Designing a minibinder against the copper resistance protein NlpE

Our target is NlpE from Bacteroidota, possibly a single domain of it: MKKVFTLGFAIFLTSLTISSFSQSACVEYHVTKCKNPDSKGYSVAEASRSALLLKGQTSEFRFTIYQGKDYRITICGEDALGPYLQYQIVDWETNEVLYDNKDYNYTKEFEFTVLMSKTVRIVVTIPSDSEDPASKSISLRPKSTSMGCIGVLIEEMITPKKGF

Our starting design is a minibinder of 90 residues: DRLLGPYQRIKLEVPRPASAPRSEAHLRALERAARREAREINRRSGARFTVRPSFRDEGKRYLVDVVLEGGPSRRDARELVARIVAIARA

Co-folded model of the target and the binder:
């Protein structure tokens, strides 16, 4: 009787502990959540990032794109962050915005060929509740800031030769 | 802005009107309309890019694969995509 109750209680506590540990493990979120089943010859680049972010947070990292390669960049995030995840590809030296997925209805995936190697910033922005297009027309009550894992999956391949 | 190269591919999800036909002919008409919009943008801006649109009917939405060639400016690509979304939602 006592051993059965003690064993059952310990199992439940262990399960809760495991769940708490997994909340801090955004490290490989981009691999588990952003990856397209159709690899198309792409491989995951080490520049890929995962992070725990808040609504309203902007985060950025540096990335070098290389001539002779094609890239596929995918953004994904947990539902708590909402559907309007934004990222920009910004020229490191000129600050020119080269791509902004907001311009394309917040699409998640973008592929492009590189003509000239350059360093860029990947700038990730999660809209706050007041900046969310849906919330501006409906909700006016900021209570707490939601958080969740976000991934930026960067995939690369040698540019395929054009066939005829 | 040449630095992202002449080839770009953008995937869109666009709500499908319930009244829209569920036929292959309708998808081809949407694709022809998208190419017409790209020609109009080229004419107005003096650009020379091309678009290869592909529409797939997923019931409540279209999946639209937009391949851009000839390196459109960011402004022209933005405008084309906005017109494609408008065409798909009409």
């Amino acid at each position: 009787m006592k051993k059965v109750f003690t064993l059952g209680f310990a199992i439940f506590l262990t399960s809760l502990t495991i769940s708490s540990f997994s909340q801090s493990a955004c490290v490989e979120y981009h691999v588990t959540k952003c990856k397209n089943p159709d690899s198309k010859g792409y491989s995951v680049a080490e520049a890929s990032r995962s992070a725990l972010l808040l609504k309203g947070q902007t985060s950025e990292f540096r990335f070098t794109i290389y001539q002779g390669k094609d890239y596929r960049i995918t953004i994904c995030g947990e539902d708590a962050l909402g559907p309007y995840l934004q990222y920009q590809i910004v020229d490191w030296e000129t600050n020119e915005v080269l791509y902004d997925n907001k311009d394309y209805n917040y699409t998640k995936e973008f592929e492009f060929t590189v003509l000239m190697s350059k360093t860029v910033r990947i700038v990730v922005t999660i809209p706050s509740d007041s900046e969310d297009p849906a919330s501006k027309s409906i909700s006016l009550r900021p209570k707490s800031t939601s958080m969740g894992c976000i991934g930026v999956l960067i995939e690369e391949m040698i540019t395929p030769k054009k066939g005829f | 802005d040449r630095l992202l190269g002449p080839y770009q591919r953008i995937k869109l999800e666009v709500p499908r009107p319930a009244s829209a036909p569920r036929s292959e002919a309708h998808l081809r008409a949407l694709e022809r309309a998208a190419r017409r919009e790209a020609r109009e943008i080229n004419r107005r801006s003096g650009a020379r890019f091309t678009v290869r649109p592909s529409f797939r009917d997923e019931g409540k939405r279209y999946l639209v694969d937009v391949v851009l060639e000839g390196g459109p400016s960011r402004r022209d690509a933005r405008e084309l995509v906005a017109r494609i979304v408008a065409i798909a939602r009409a």

Let's look at the site. The binder's first strand runs alongside a target strand, making backbone hydrogen bonds with the target's Glu111 and Thr113. Binder Arg9 and Lys11 form salt bridges with target Glu111 and Glu109, while binder Leu4 rests on the target's hydrophobic Leu98, Phe110 and Phe112. The binder's second helix covers target Asp103 and Tyr104. Throughout, any residue numbered above 90 is the target's.

The structures and the effects of all swaps are inferred from a model's predictions, not measured. Each step starts from the best design so far, which we call the baseline.

Step 1. We begin in the second helix with Arg78→Met, and computed binding goes down. Methionine still lies against Asp103 and also reaches Tyr104, but it cannot form arginine's salt bridge. In this setting, the added packing apparently does not make up the difference.

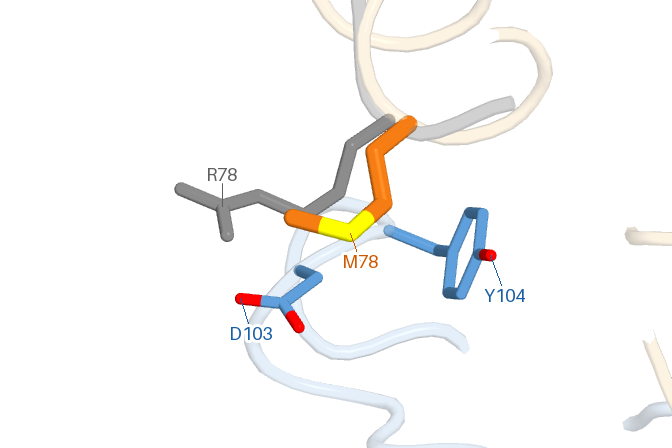
Arg78→Met beside target Asp103 and Tyr104, with the old side chain gray, the new one orange and target residues blue. These views use one predicted model apiece and draw its polar contacts as dashes; some don't hold up in repeat predictions, and the text doesn't count them.

Step 2. One turn away, Arg74→Ala is predicted to be deleterious. Arginine leans on Val97 and pairs with Asp103, whereas alanine only grazes Tyr104. Losing that reach and charge probably outweighs the packing gained further along the helix.

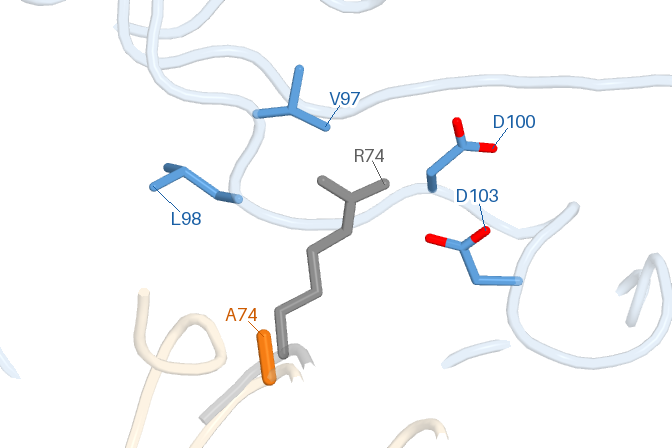
Arg74→Ala with target Val97, Leu98, Asp100 and Asp103.

Step 3. Combining Ile10→Val in the first strand with Arg78→Asp gives a design that is far less likely to bind, by the model. No reliable pose emerges, so we cannot inspect new contacts. Aspartate might repel Asp103, and valine might cover Tyr104, Thr107 and Phe110 less well, but we cannot separate the two effects.

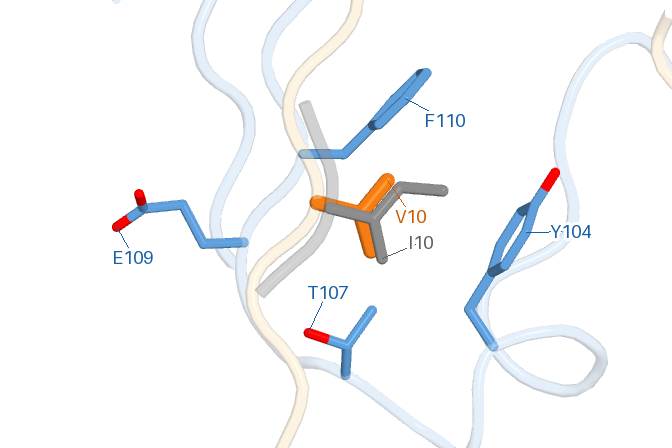
Ile10→Val with target Tyr104, Thr107, Glu109 and Phe110.

Step 4. Arg78→Lys is predicted to be neutral. Lysine, also long and positive, preserves both the packing and the salt bridge with Asp103, which likely explains the tolerance. The baseline keeps arginine.

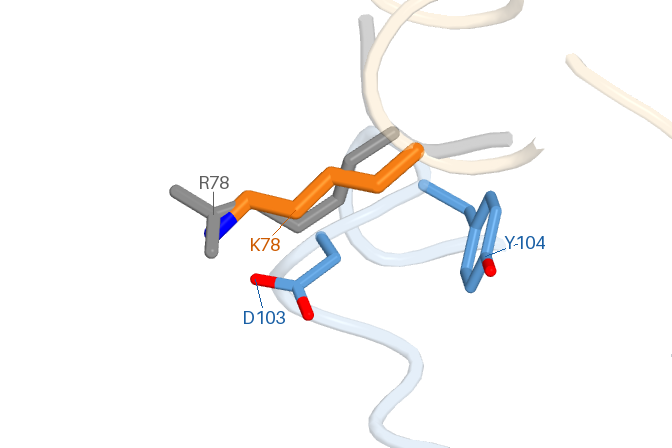
Arg78→Lys near target Asp103 and Tyr104.

Step 5. With Ala77→Tyr, also in the second helix, we expect a weaker binder. Both side chains sit against Tyr104, but binder Leu12 loses its contact with that ring. Tyrosine finds no new partner and may be too bulky here.

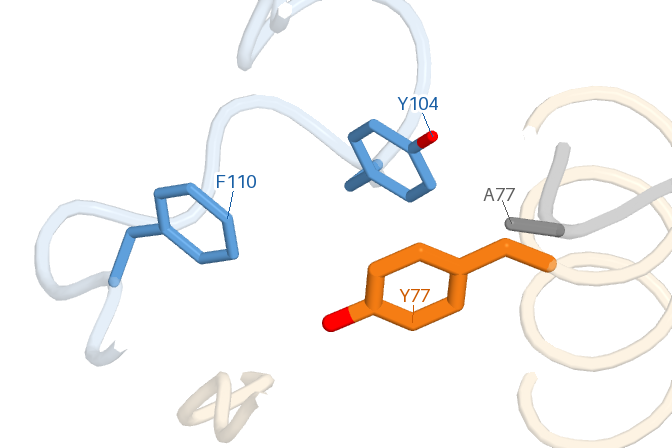
Ala77→Tyr with target Tyr104 and Phe110.

Step 6. Back on the first strand we try Ile10→Met, and computed binding goes up. Methionine keeps Tyr104 and Phe110 and lets go of Thr107. Elsewhere in the binder, Arg78 now meets Tyr104 and Val85 meets Asn105, although Leu12 leaves Tyr104. A flexible, unbranched chain may let the helix settle better around the target's aromatic rings. This becomes the baseline.

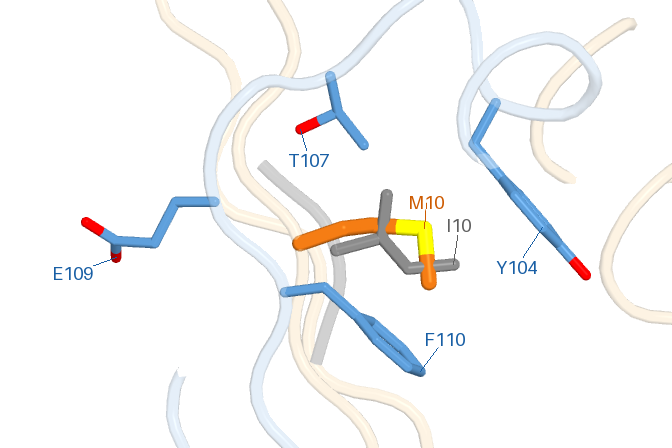
Ile10→Met among target Tyr104, Thr107, Glu109 and Phe110.

Step 7. Arg2→Lys in the opening loop, together with Ala77→Val, is predicted to be strongly deleterious. Lysine brushes Leu115, where arginine had no lasting contact, and valine stays on Tyr104. Binder Arg9 loses its salt bridge to Glu111. Perhaps the branched valine nudges the interface, though either swap could contribute.

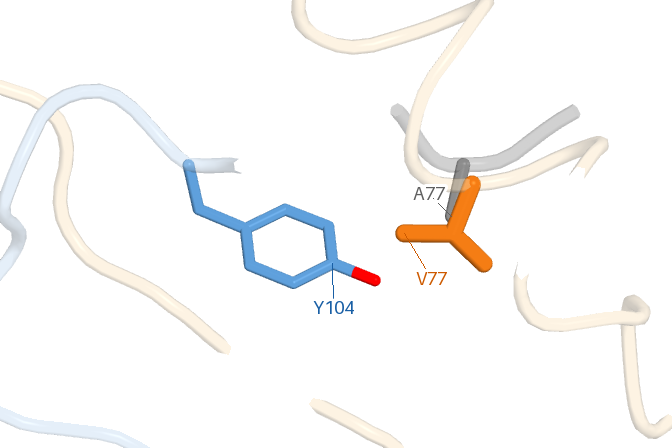
Ala77→Val beside target Tyr104.

Step 8. Pair Pro6→Ala in the opening loop with Glu13→Asp in the first strand, and the model finds binding less likely. Proline rests on Thr113 and Leu115, while alanine only skims Leu115. Aspartate keeps the backbone hydrogen bond to Asn105, so the lost proline packing is the more visible suspect, though it is not tested alone.

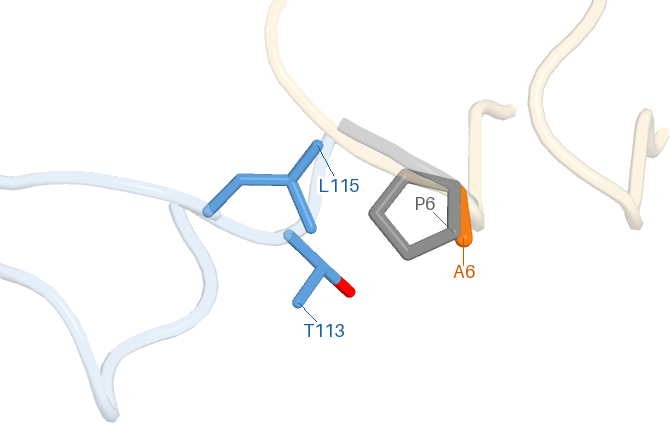
Pro6→Ala with target Thr113 and Leu115.

Step 9. Pro15→Glu in the first strand and Arg35→Glu in the first helix are together predicted to be beneficial. Neither position holds a steady contact with the target, before or after, although binder Leu12 regains Tyr104. The effect may be indirect, through a more regular strand or altered overall charge. Both swaps join Met10 in the baseline.

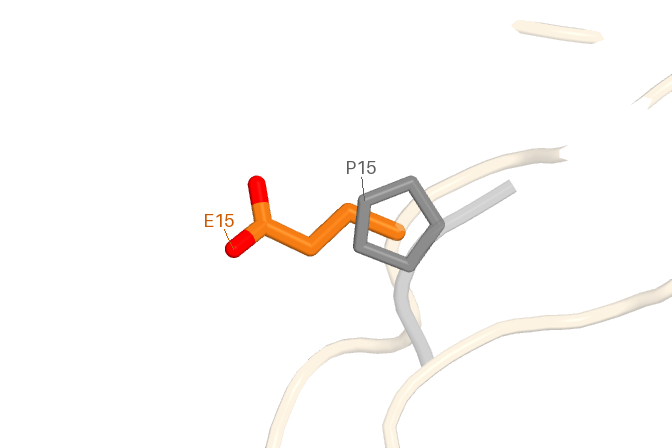
Pro15→Glu, with no target residue near enough to draw.

Step 10. Next door, Val14→His sends computed binding sharply down. Either side chain makes only glancing contact with Asn105, so the contacts do not explain the drop.

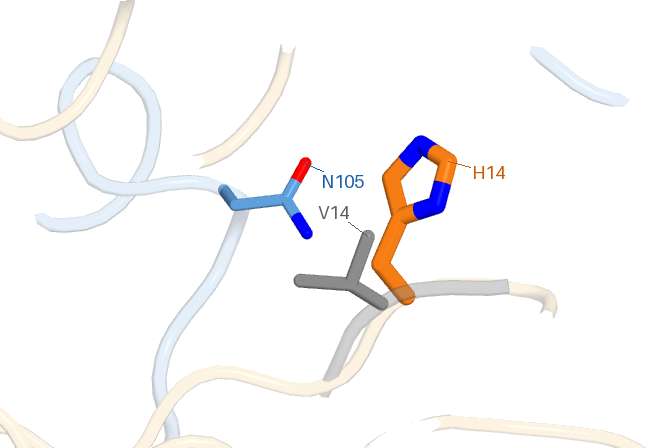
Val14→His near target Asn105.

Step 11. We try Arg78→Lys on the present baseline, and computed binding is essentially unchanged. Lysine gives up Tyr104 but still pairs with Asp103, suggesting that this ring contact is dispensable. Arginine stays.

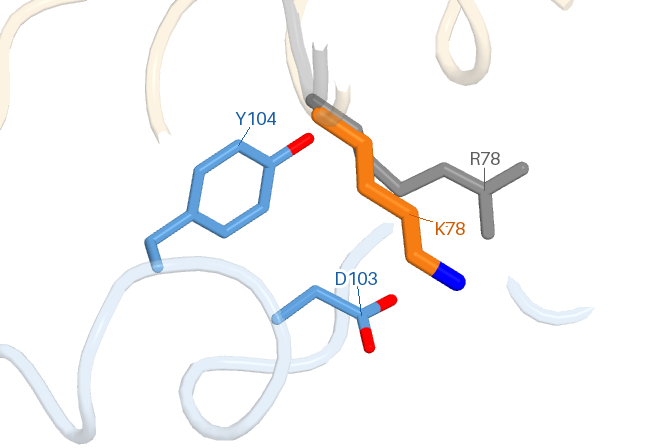
Arg78→Lys alongside target Asp103 and Tyr104.

Step 12. Val14→Thr is expected to give a weaker binder. The faint contact with Asn105 persists. Threonine has valine's shape but, like histidine, is more polar, so the binder's own fold may prefer a hydrophobic residue on this part of the strand.

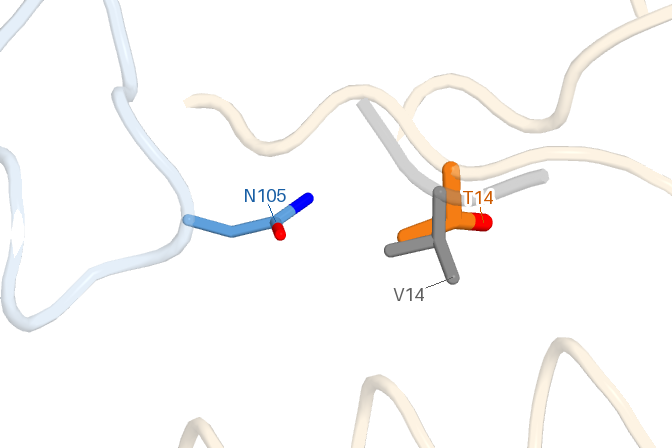
Val14→Thr near target Asn105.

Step 13. Now take Leu3→Ile in the opening loop with Ala77→Gly: by the model, the design is less likely to bind. Where leucine hardly reaches Leu98, isoleucine nestles against Leu98 and Lys118 and makes a backbone hydrogen bond with Leu115. Glycine, however, nearly loses Tyr104. Binder Pro6 also leaves Thr113, Leu12 leaves Tyr104, and Arg9 loses its salt bridge to Glu111. Those losses seem to outweigh the local gain.

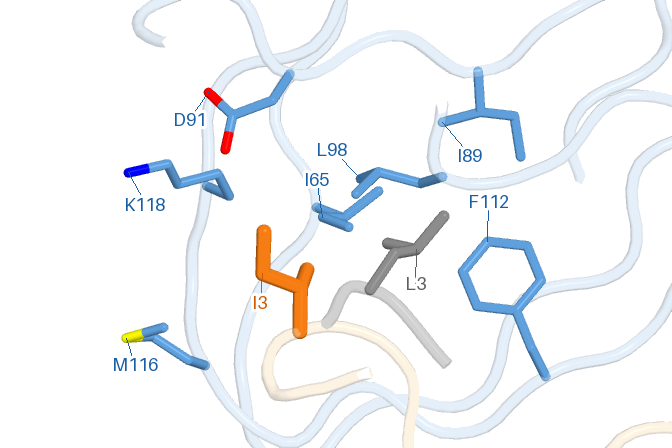
Leu3→Ile with target residues including Ile89, Leu98, Phe112 and Lys118.

Step 14. Together, Pro6→Arg and Arg78→Val are predicted to be neutral, and the baseline stands. In the loop, contact with Thr113 becomes marginal. In the helix, valine keeps against Asp103 and Tyr104 without a salt bridge. So that bridge is not always needed, although we cannot tell whether the new arginine compensates.

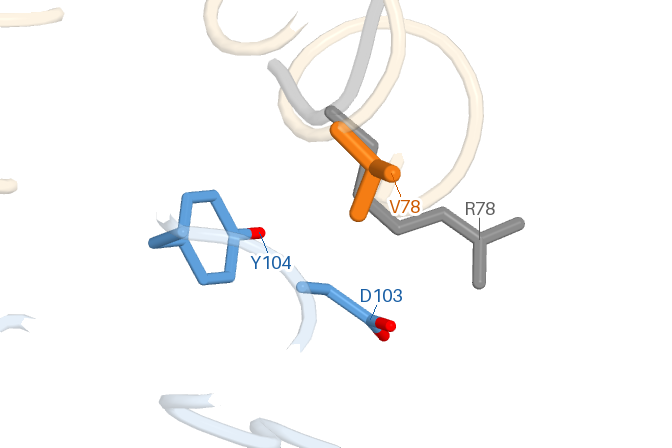
Arg78→Val with target Asp103 and Tyr104.

Step 15. With Tyr62→Trp in the third strand and Ala77→Val, computed binding falls. Position 62 has no lasting target contact in either form. Valine still meets Tyr104, but binder Leu12 loses that ring, and binder Arg74 loses both Val97 and its salt bridge to Asp103. Crowding at position 77 would fit, although valine is never tested alone.

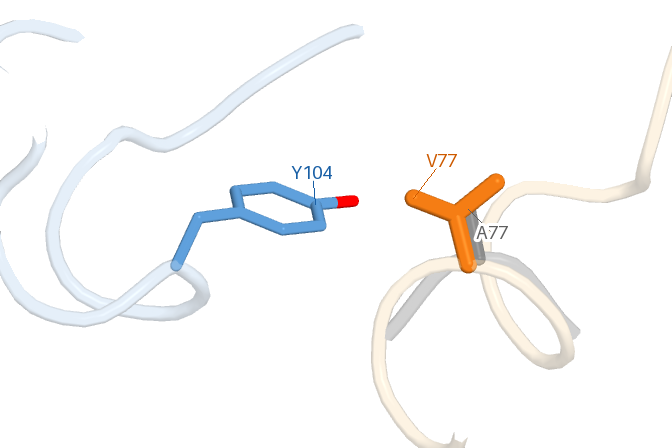
Ala77→Val next to target Tyr104.

Step 16. Leu4→Gln in the opening loop, plus Val85→Arg in the second helix, is expected to make a much weaker binder. In the baseline, leucine lies on Phe110 and Phe112, and valine on Asn105. The model cannot place the variant with confidence. A polar amide may suit the aromatic patch poorly, arginine may be too large for its spot, or both.

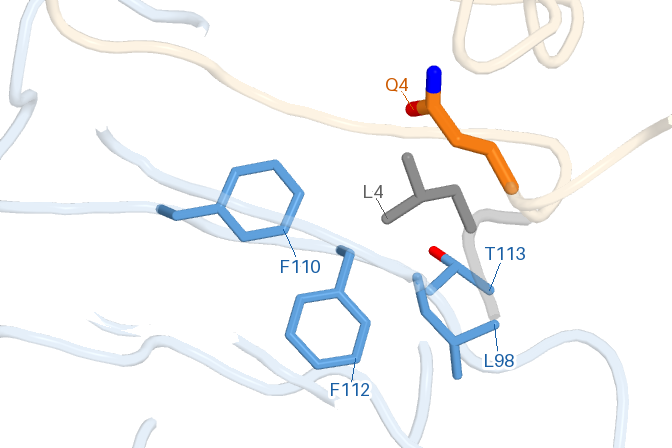
Leu4→Gln laid onto the earlier design's pose, with target Leu98, Phe110, Phe112 and Thr113.

Step 17. In the first strand, Gln8→Ala makes the design far more likely to bind, by the model. Glutamine presses on Phe110, whereas alanine only lightly touches Phe110, Glu111 and Phe112. Binder Leu3 now reaches Phe110, though binder Gly5 loses its backbone hydrogen bond with Thr113. Removing a polar side chain plausibly clears the way for leucine to cover the hydrophobic patch. We keep this swap.

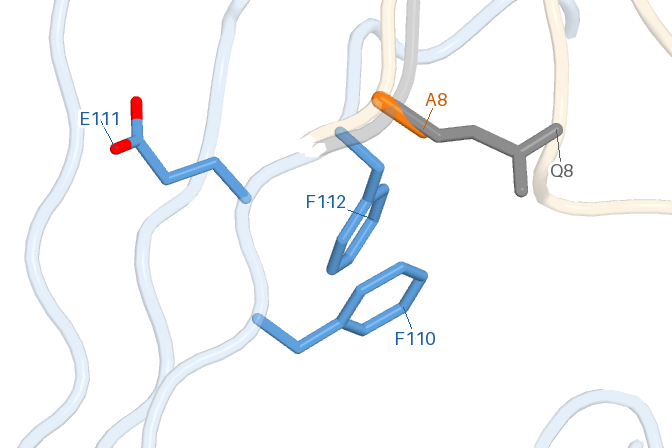
Gln8→Ala with target Phe110, Glu111 and Phe112.

That gives us the best design overall, which carries Gln8→Ala, Ile10→Met, Pro15→Glu and Arg35→Glu. Its interface is modelled with confidence, and it is predicted to be far more likely to bind than the starting design.

Here is its sequence: DRLLGPYARMKLEVERPASAPRSEAHLRALERAAEREAREINRRSGARFTVRPSFRDEGKRYLVDVVLEGGPSRRDARELVARIVAIARA

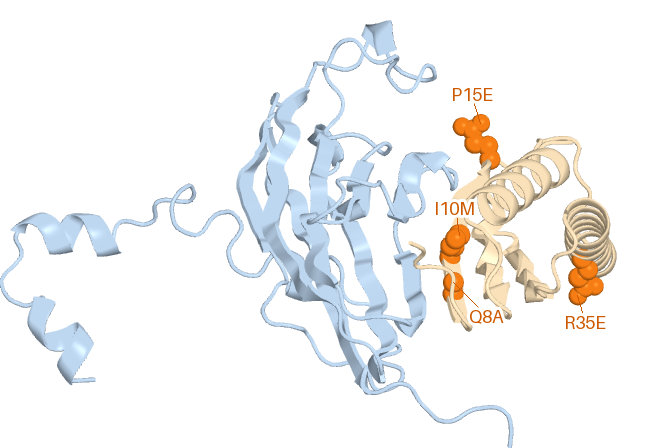
The final complex, with the target pale blue, the binder pale orange and side chains that differ from the start as orange spheres.

So what does this target want? The predictions favor a binder strand whose Tyr7, Arg9 and Lys11 pair through the backbone with target Thr113, Glu111 and Glu109. Complementary charges accompany that pairing, with binder Lys11 meeting Glu109 and binder Glu13 meeting Lys108.

They also favor hydrophobic cover for the target's aromatic rings. Binder Leu3 lies on target Ile89, Leu98, Phe110 and Phe112, with binder Leu4 and Pro6 packing nearby and a small alanine at position 8 apparently leaving room. A flexible Met10 spans Phe110 and Tyr104. From the helix, Ala77 and Val81 rest on Tyr104, Val85 on Asn105, and the long Arg74 reaches Val97 and Leu98. Facing Asp103, position 78 takes arginine or lysine, with valine tolerated in one pairing. Away from direct contact, the glutamates at 15 and 35 are favored as a pair.

Finally, the predictions argue against a polar residue at binder position 14, alanine at 74, tyrosine at 77 and methionine at 78. On the less certain evidence of paired swaps, they also discourage valine or glycine at 77, an acid at 78, and polar or charged replacements for Leu4 and Val85.